# Shaping a minibinder for a TlpA family disulfide reductase

The target is a TlpA family protein disulfide reductase from Ideonella, and the binder is a 78-residue helical miniprotein.

Target sequence: MTPNRRNWLTGAVVAGAAGLAGGWWWRGRTTAGSPPDEAALLSRLRSQAWPAPPGRPALAPAQWQERPLLVNFWATWCPPCVHELPALDAAAVRWPRVQVLGLALDGAEAVARFLDKTPVHYPVGVLGVGGLPMLQPLGNPNGGLPFSLLLSSRNEVLWRKLGATTPEELAQWLPRA

Starting binder: SRRERRRREVEREFERILRDQERSGGDPDRFLREYDRLFGRYGYRLSRLFAELFDRYRRRLRRLGLDDADEFREFLRQ

The two are predicted to dock like this:
């Protein structure tokens, strides 16, 4: 539990994209009504050891602290998310200076079963569905998937993509990170 | 409200396409096409609801071989 507790997040519901049912519970954080700012969330994306799916190695964020980071928010129940994974995997192999990190808004078992049949070369962490409110302060007011952020080695946002990435976009952005 | 109407419509449609697939017992392509359409219309706005529907109907989807996103990957490659 972070030392701060967040009240309701309404942005995704107001924007009409996220299925928030008028109530949203955080992991016991308490704040004077303020959501986490972007800088704090970007720091968490880089440094937090998100739970790995069962049967996968634990995430090792120390290995990418000094690297550009492409964070892809996805889920197995999201068809365009699933469609883009081969391009993301190919990109992770082609431009290894950029660390790709998949963060699944899904159950750990569902993610593990998916990856058993469709492996990727990059680490995947499990946020669970409860991570959807994190997307709003990261520049995704609807909480829609897929959503990707490319961060420089200094944690500056170089690119935000609402919706599926394409091989052309990945080739444009990743070599310049 | 509009949000409530959209939510109920998604729930009804998801249940309908699931029930249709259970009755037919055939190729899952029809379910996948219908689901892809439903997600395309509402998924960006109601992502949490789709997550809840997959969790709620997990056993039934598993019986049909549809709880695994690999079927979506194969379908989308068409």

The target's site includes a stretch from T76 to P86, a helix bearing R113, F114 and K117, the hydrophobic V129 and L132, and a loop from N140 to L145. All structures and binding effects here are computed predictions, not laboratory measurements.

Each mutant carries swaps in the binder and is compared with the reference, the best design so far, initially the starting binder.

## Mutant 1

Is Y44->N/F50->T/F54->L likely to gain or lose affinity for the target?

It is likely to lose affinity. In the reference, Y44 rests on the target's G144, while F50 and F54, on helix 3, lie against target W77. With all three rings gone, the binder cannot be placed reliably. Lost aromatic surface is a plausible cause, though no single swap can be blamed.

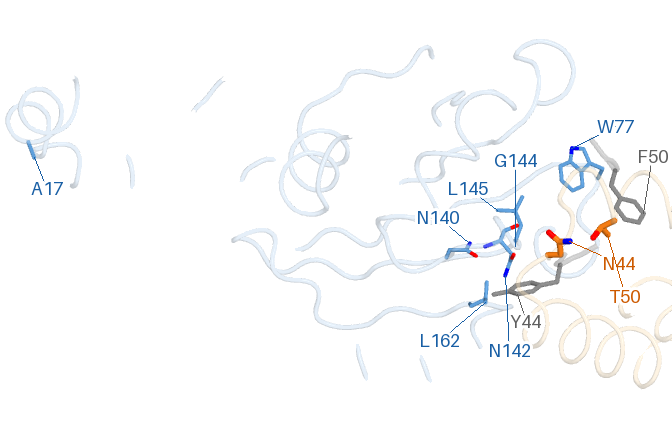
Y44->N and F50->T near target W77 and G144, with old side chains gray, new ones orange and target residues blue. Dashes in these pictures mark polar contacts in a single prediction; a bond that most other predictions lack is treated as absent in the text.

## Mutant 2

Should R3->V/L76->S be considered a gain-of-binding mutant?

No, it is predicted to lose binding. R3, on helix 1, has no lasting target contact, whereas L76, on helix 4, touches the target's P79. The mutant has no dependable pose. Trading an interface leucine for a small polar serine seems the likelier culprit.

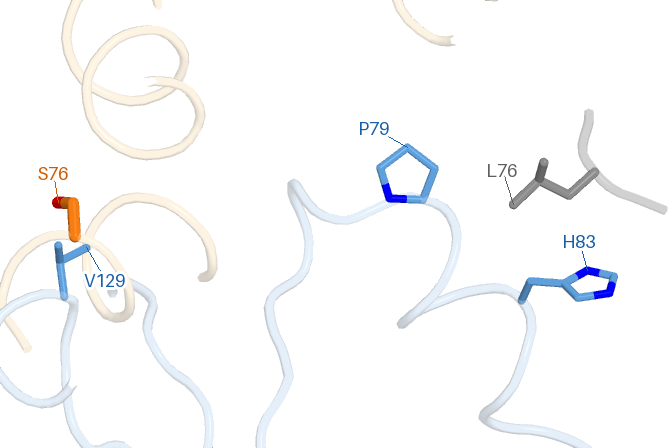
L76->S overlaid on the earlier pose, near target P79 and H83.

## Mutant 3

True or false: S47->T/F75->I strengthens binding.

True, predicted binding improves, and this becomes the reference. S47, on helix 3, touches only the target's W77. Threonine, with its extra methyl, also reaches target G144 and L145 and hydrogen-bonds to the L145 backbone. Position 75 makes no consistent contact with either side chain here, so T47 is the more visible explanation, though it is not tested alone.

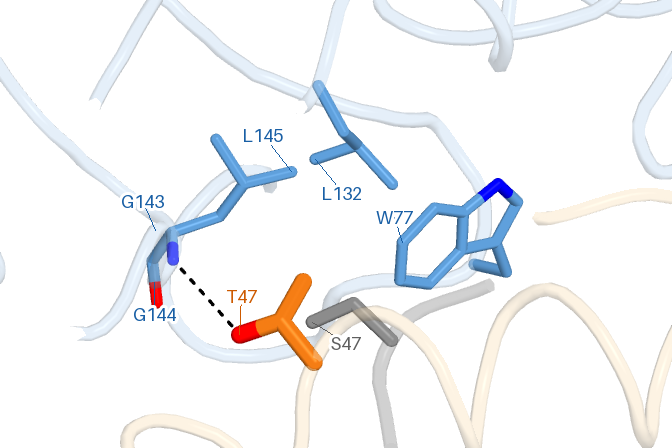
S47->T beside target W77, G144 and L145.

## Mutant 4

Is R58->S better, worse or the same as the reference?

It is predicted to be about the same, so R58 stays. Neither side chain at this helix 3 position engages the target steadily. The pose shifts and binder D67 loses its salt bridge to target R113, apparently at little net cost.

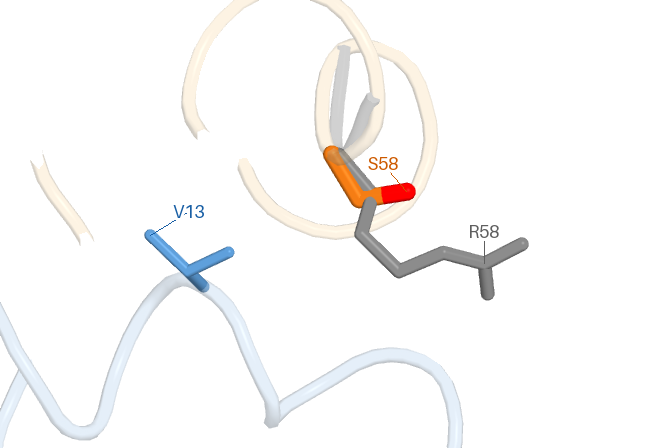
R58->S with the old binder overlaid on the new pose and target V13 drawn.

## Mutant 5

Does D36->N/F39->L lose affinity for the target?

Yes, predicted affinity falls sharply. On helix 2, D36 only grazes the target's P79, but F39 spans target W77, C78, P79 and P80. No reliable bound arrangement emerges for the mutant. Leucine probably cannot cover that patch as a flat ring does, although the asparagine may contribute.

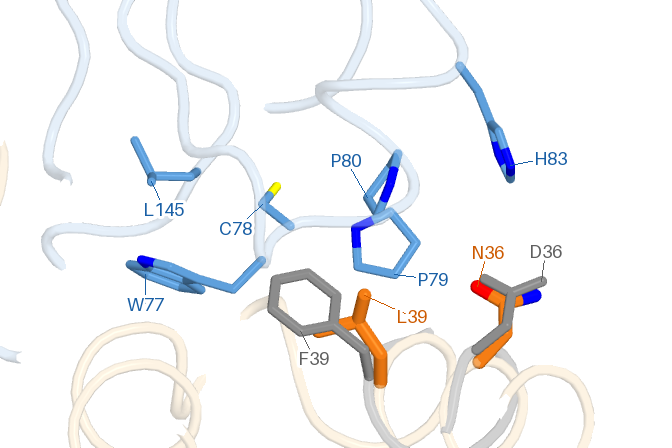
F39->L and D36->N overlaid on the earlier pose, near target W77, C78, P79 and P80.

## Mutant 6

What is D36->T likely to do to binding?

It is likely to enhance it, and T36 joins the reference. Where aspartate merely brushes the target's P79, threonine settles against it. A neutral side chain with a methyl group plausibly suits the nonpolar proline ring better than a carboxylate does.

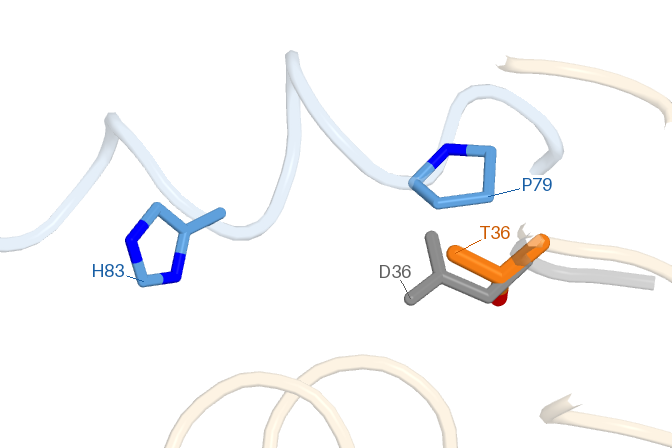
D36->T beside target P79 and H83.

## Mutant 7

Assess whether D68->P is likely to gain or lose affinity.

It is likely to gain, and the swap is kept. D68, at the start of helix 4, forms a salt bridge with the target's K117. Proline gives this up and lies against target T76 and W77. Nearby, binder A69 moves from target T76 and F114 to A110 and R113, and binder D70 leaves K117 to pair with R113. Proline fits well in a helix's first turn, so it may steady the backbone while adding nonpolar contact.

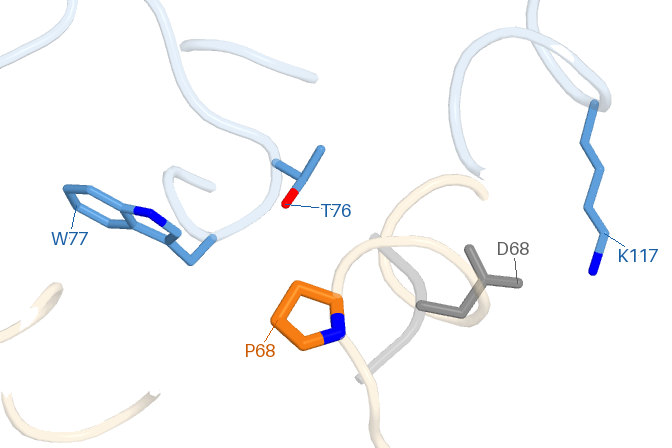
D68->P among target T76, W77 and K117.

## Mutant 8

Should T36->I/Y44->L count as a gain-of-binding mutant?

No, modelled binding weakens. Isoleucine keeps position 36 on the target's P79. Y44 by now hydrogen-bonds to target N140 and contacts N142, G144, L145 and L162, of which leucine retains only G144 and L162. Some helix 4 contacts slip too. As in mutant 1, the tyrosine's reach may be missed, but neither mutant isolates it.

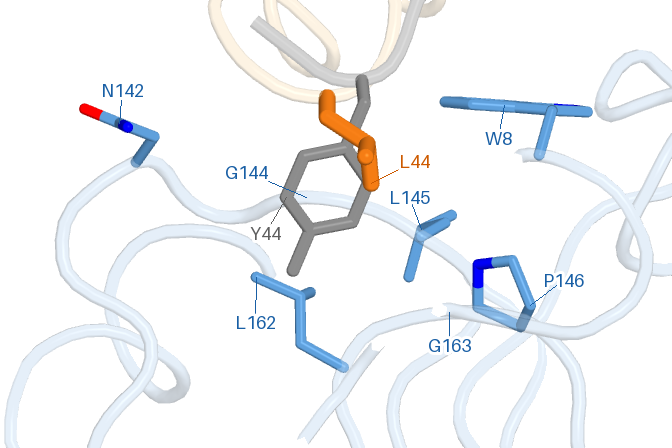
Y44->L near target N142, G144, L145 and L162.

## Mutant 9

True or false: F39->Y/E71->W strengthens binding.

True, binding is computed to improve, and both swaps carry forward. Y39 preserves the phenylalanine's coverage of target W77 through P80 and adds a hydrogen bond to the target's L145 backbone, as its hydroxyl allows. Position 71, on helix 4, has no stable contact before or after. Binder D70 loses its salt bridge to target R113. The new hydrogen bond is an attractive explanation, but W71 may share the credit.

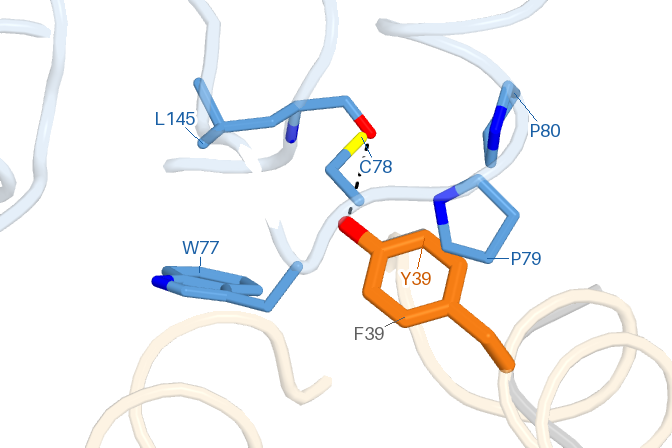
F39->Y against target W77, C78, P79, P80 and L145.

## Mutant 10

Is A69->H/L76->P better, worse or the same as the reference?

It is predicted to be far worse. H69 keeps alanine's contacts with target R113 and F114 and adds a hydrogen bond to K117. However, L76 now lies on target H83 and P86, and proline loses both. Binder D67, P68 and I75 also shed contacts. Unlike P68, this proline comes late in helix 4, where it probably distorts the backbone, though histidine may also crowd its site.

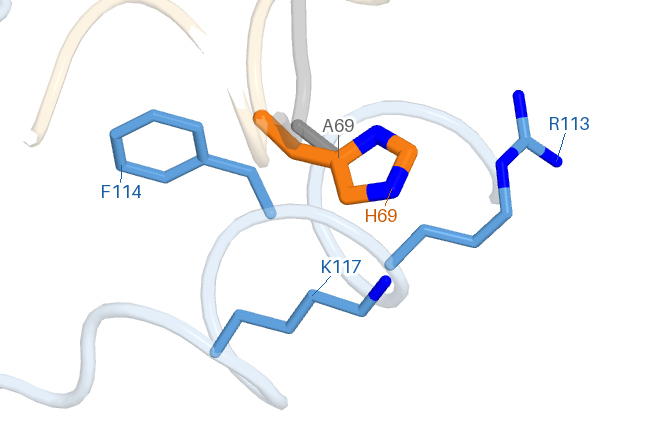
A69->H beside target R113, F114 and K117.

## Mutant 11

Does F72->Y lose affinity for the target?

No, predicted affinity is roughly preserved, and F72 stays. Either ring on helix 4 sits against the target's V82, P86 and T118. Unlike at position 39, the added hydroxyl finds no hydrogen-bond partner on the target.

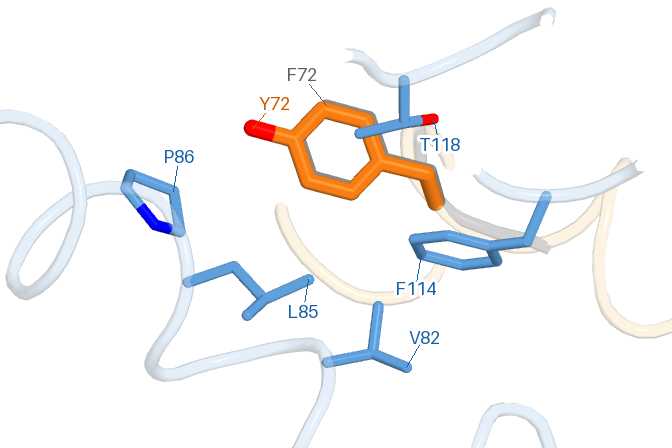
F72->Y among target V82, P86 and T118.

## Mutant 12

What is Y35->G/R48->K likely to do to binding?

It is likely to diminish it greatly. Y35, on helix 2, hydrogen-bonds to the backbone of target W77 and leans on P79; glycine does neither. On helix 3, lysine keeps R48's charge and contacts target L132 instead of P133. The pose shifts, and binder Y44 and P68 lose contacts. Removing the tyrosine looks the more damaging change, especially as glycine also tends to loosen helices.

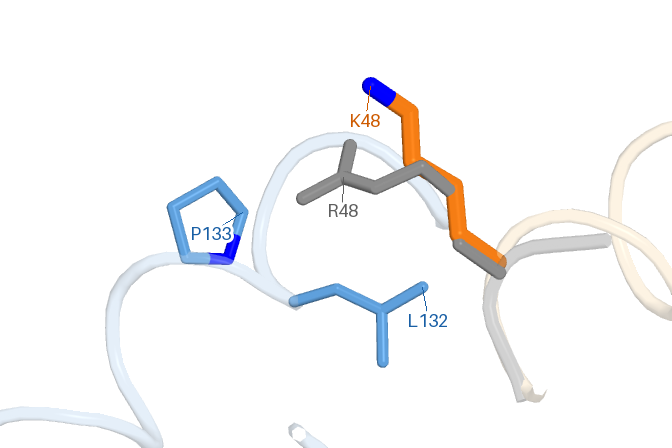
R48->K near target L132 and P133.

## Mutant 13

Is P28->L/G40->A/F54->H likely to gain or lose affinity?

It is likely to gain, and it becomes the reference. Positions 28 and 40, on helix 2, make no regular target contact, and H54 touches the target's W77 just as phenylalanine does. Elsewhere, binder W71 reaches target W77 and binder R62 reaches target R113, while binder A69 leaves target F114. The swapped residues' own contacts do not explain the gain; leucine and alanine may simply favor the helix.

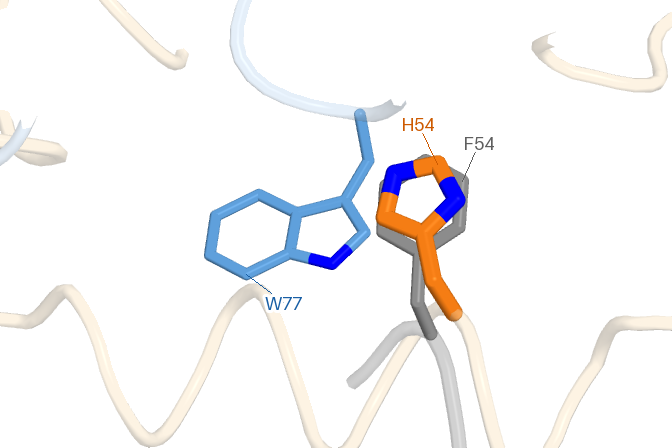
F54->H beside target W77.

## Mutant 14

Should Y39->L/A51->G be considered a gain-of-binding mutant?

No, it is expected to lose much of its binding. L39 retains the target's W77 but gives up C78, P79, P80 and the hydrogen bond to L145. On helix 3, A51 nestles against target W77 and V129, whereas glycine hardly reaches W77. Binder T36, T47 and R62 lose contacts as well. Both swaps thin the packing around the tryptophan, and the result echoes mutant 5.

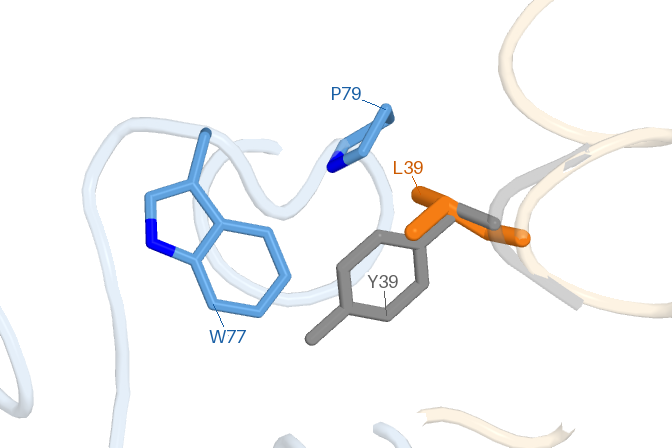
Y39->L near target W77 and P79, with the old binder overlaid on the new pose.

## Mutant 15

True or false: T47->V/H54->W strengthens binding.

False; predicted binding is essentially unchanged, so the reference stands. T47 now contacts target W77, L132 and L145 and hydrogen-bonds to the G143 backbone. Valine loses that bond but keeps the packing and extends it to G143 and G144. W54, like histidine, touches target W77. Unless the swaps offset each other, a branched shape matters more at position 47 than a hydroxyl.

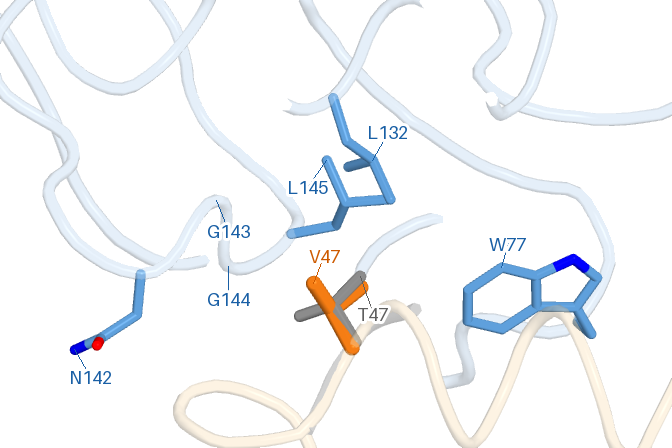
T47->V among target W77, L132, G143, G144 and L145.

## Mutant 16

Is Y39->E/T47->S better, worse or the same as the reference?

It is far worse in the prediction, with no trustworthy pose. Both original residues pack against target W77 and hydrogen-bond to the backbone of the G143 to L145 loop. Glutamate would bring a charge to the largely nonpolar patch that Y39 covers, and serine lacks threonine's methyl. Since the starting binder tolerates S47, glutamate is the stronger suspect.

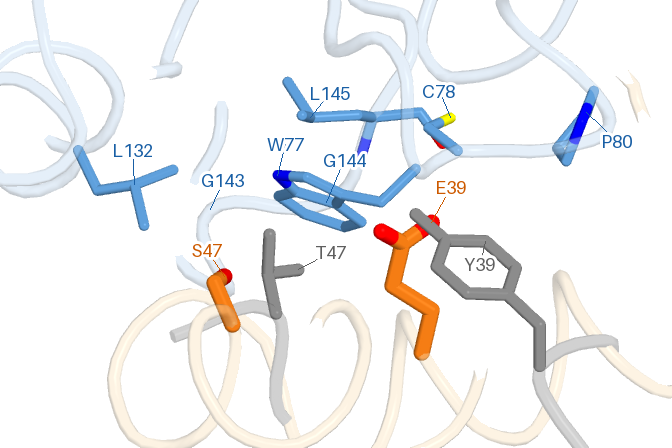
T47->S and Y39->E near target W77, C78, P80, G143 and L145.

## Mutant 17

Does R48->F/D70->V lose affinity for the target?

No, computed affinity holds about level, and neither swap is kept. R48 touches the target's L132, and phenylalanine adds P133. D70, now salt-bridged to target K117, gives way to a valine that simply rests against it. Either both positions are permissive or the changes cancel.

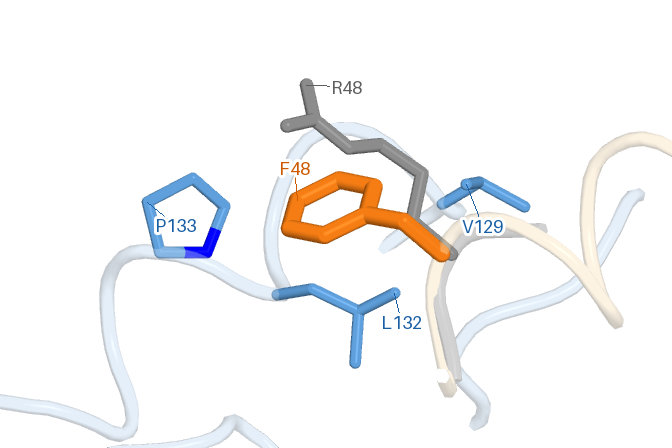
R48->F near target V129, L132 and P133.

## What this target wants

The best design is mutant 13, carrying P28->L/D36->T/F39->Y/G40->A/S47->T/F54->H/D68->P/E71->W/F75->I. It is predicted to bind far better than the start, with a confidently modelled interface.

Final binder: SRRERRRREVEREFERILRDQERSGGDLDRFLREYTRLYARYGYRLTRLFAELHDRYRRRLRRLGLDPADWFREILRQ

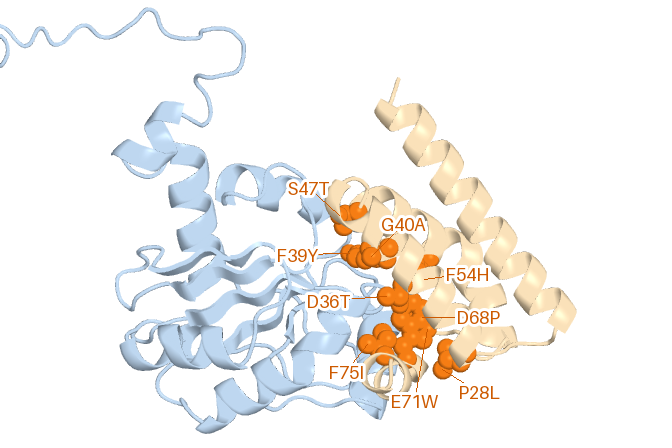
The final complex, with the target pale blue, the binder pale orange and side chains that differ from the start as orange spheres.

The predictions favor enclosing the target's W77 and neighboring prolines. On the binder, this calls for aromatic rings at 35 and 39, ideally tyrosines that hydrogen-bond to the target backbone, and threonine at 36. F50, A51, a ring at 54, P68 and W71 complete the surround. Y44 and a small branched residue at 47, threonine or valine, meet the target's N142 to L145 loop. Nonpolar residues at binder 72, 75 and 76 cover target V82, H83 and P86.

Salt bridges to target R113 and K117 appear negotiable, as do binder positions 48 and 58. The predictions disfavor mutants with leucine or glutamate at 39, glycine at 35 or 51, a smaller residue at 44, or serine or proline at 76, although each of those swaps is seen only alongside others.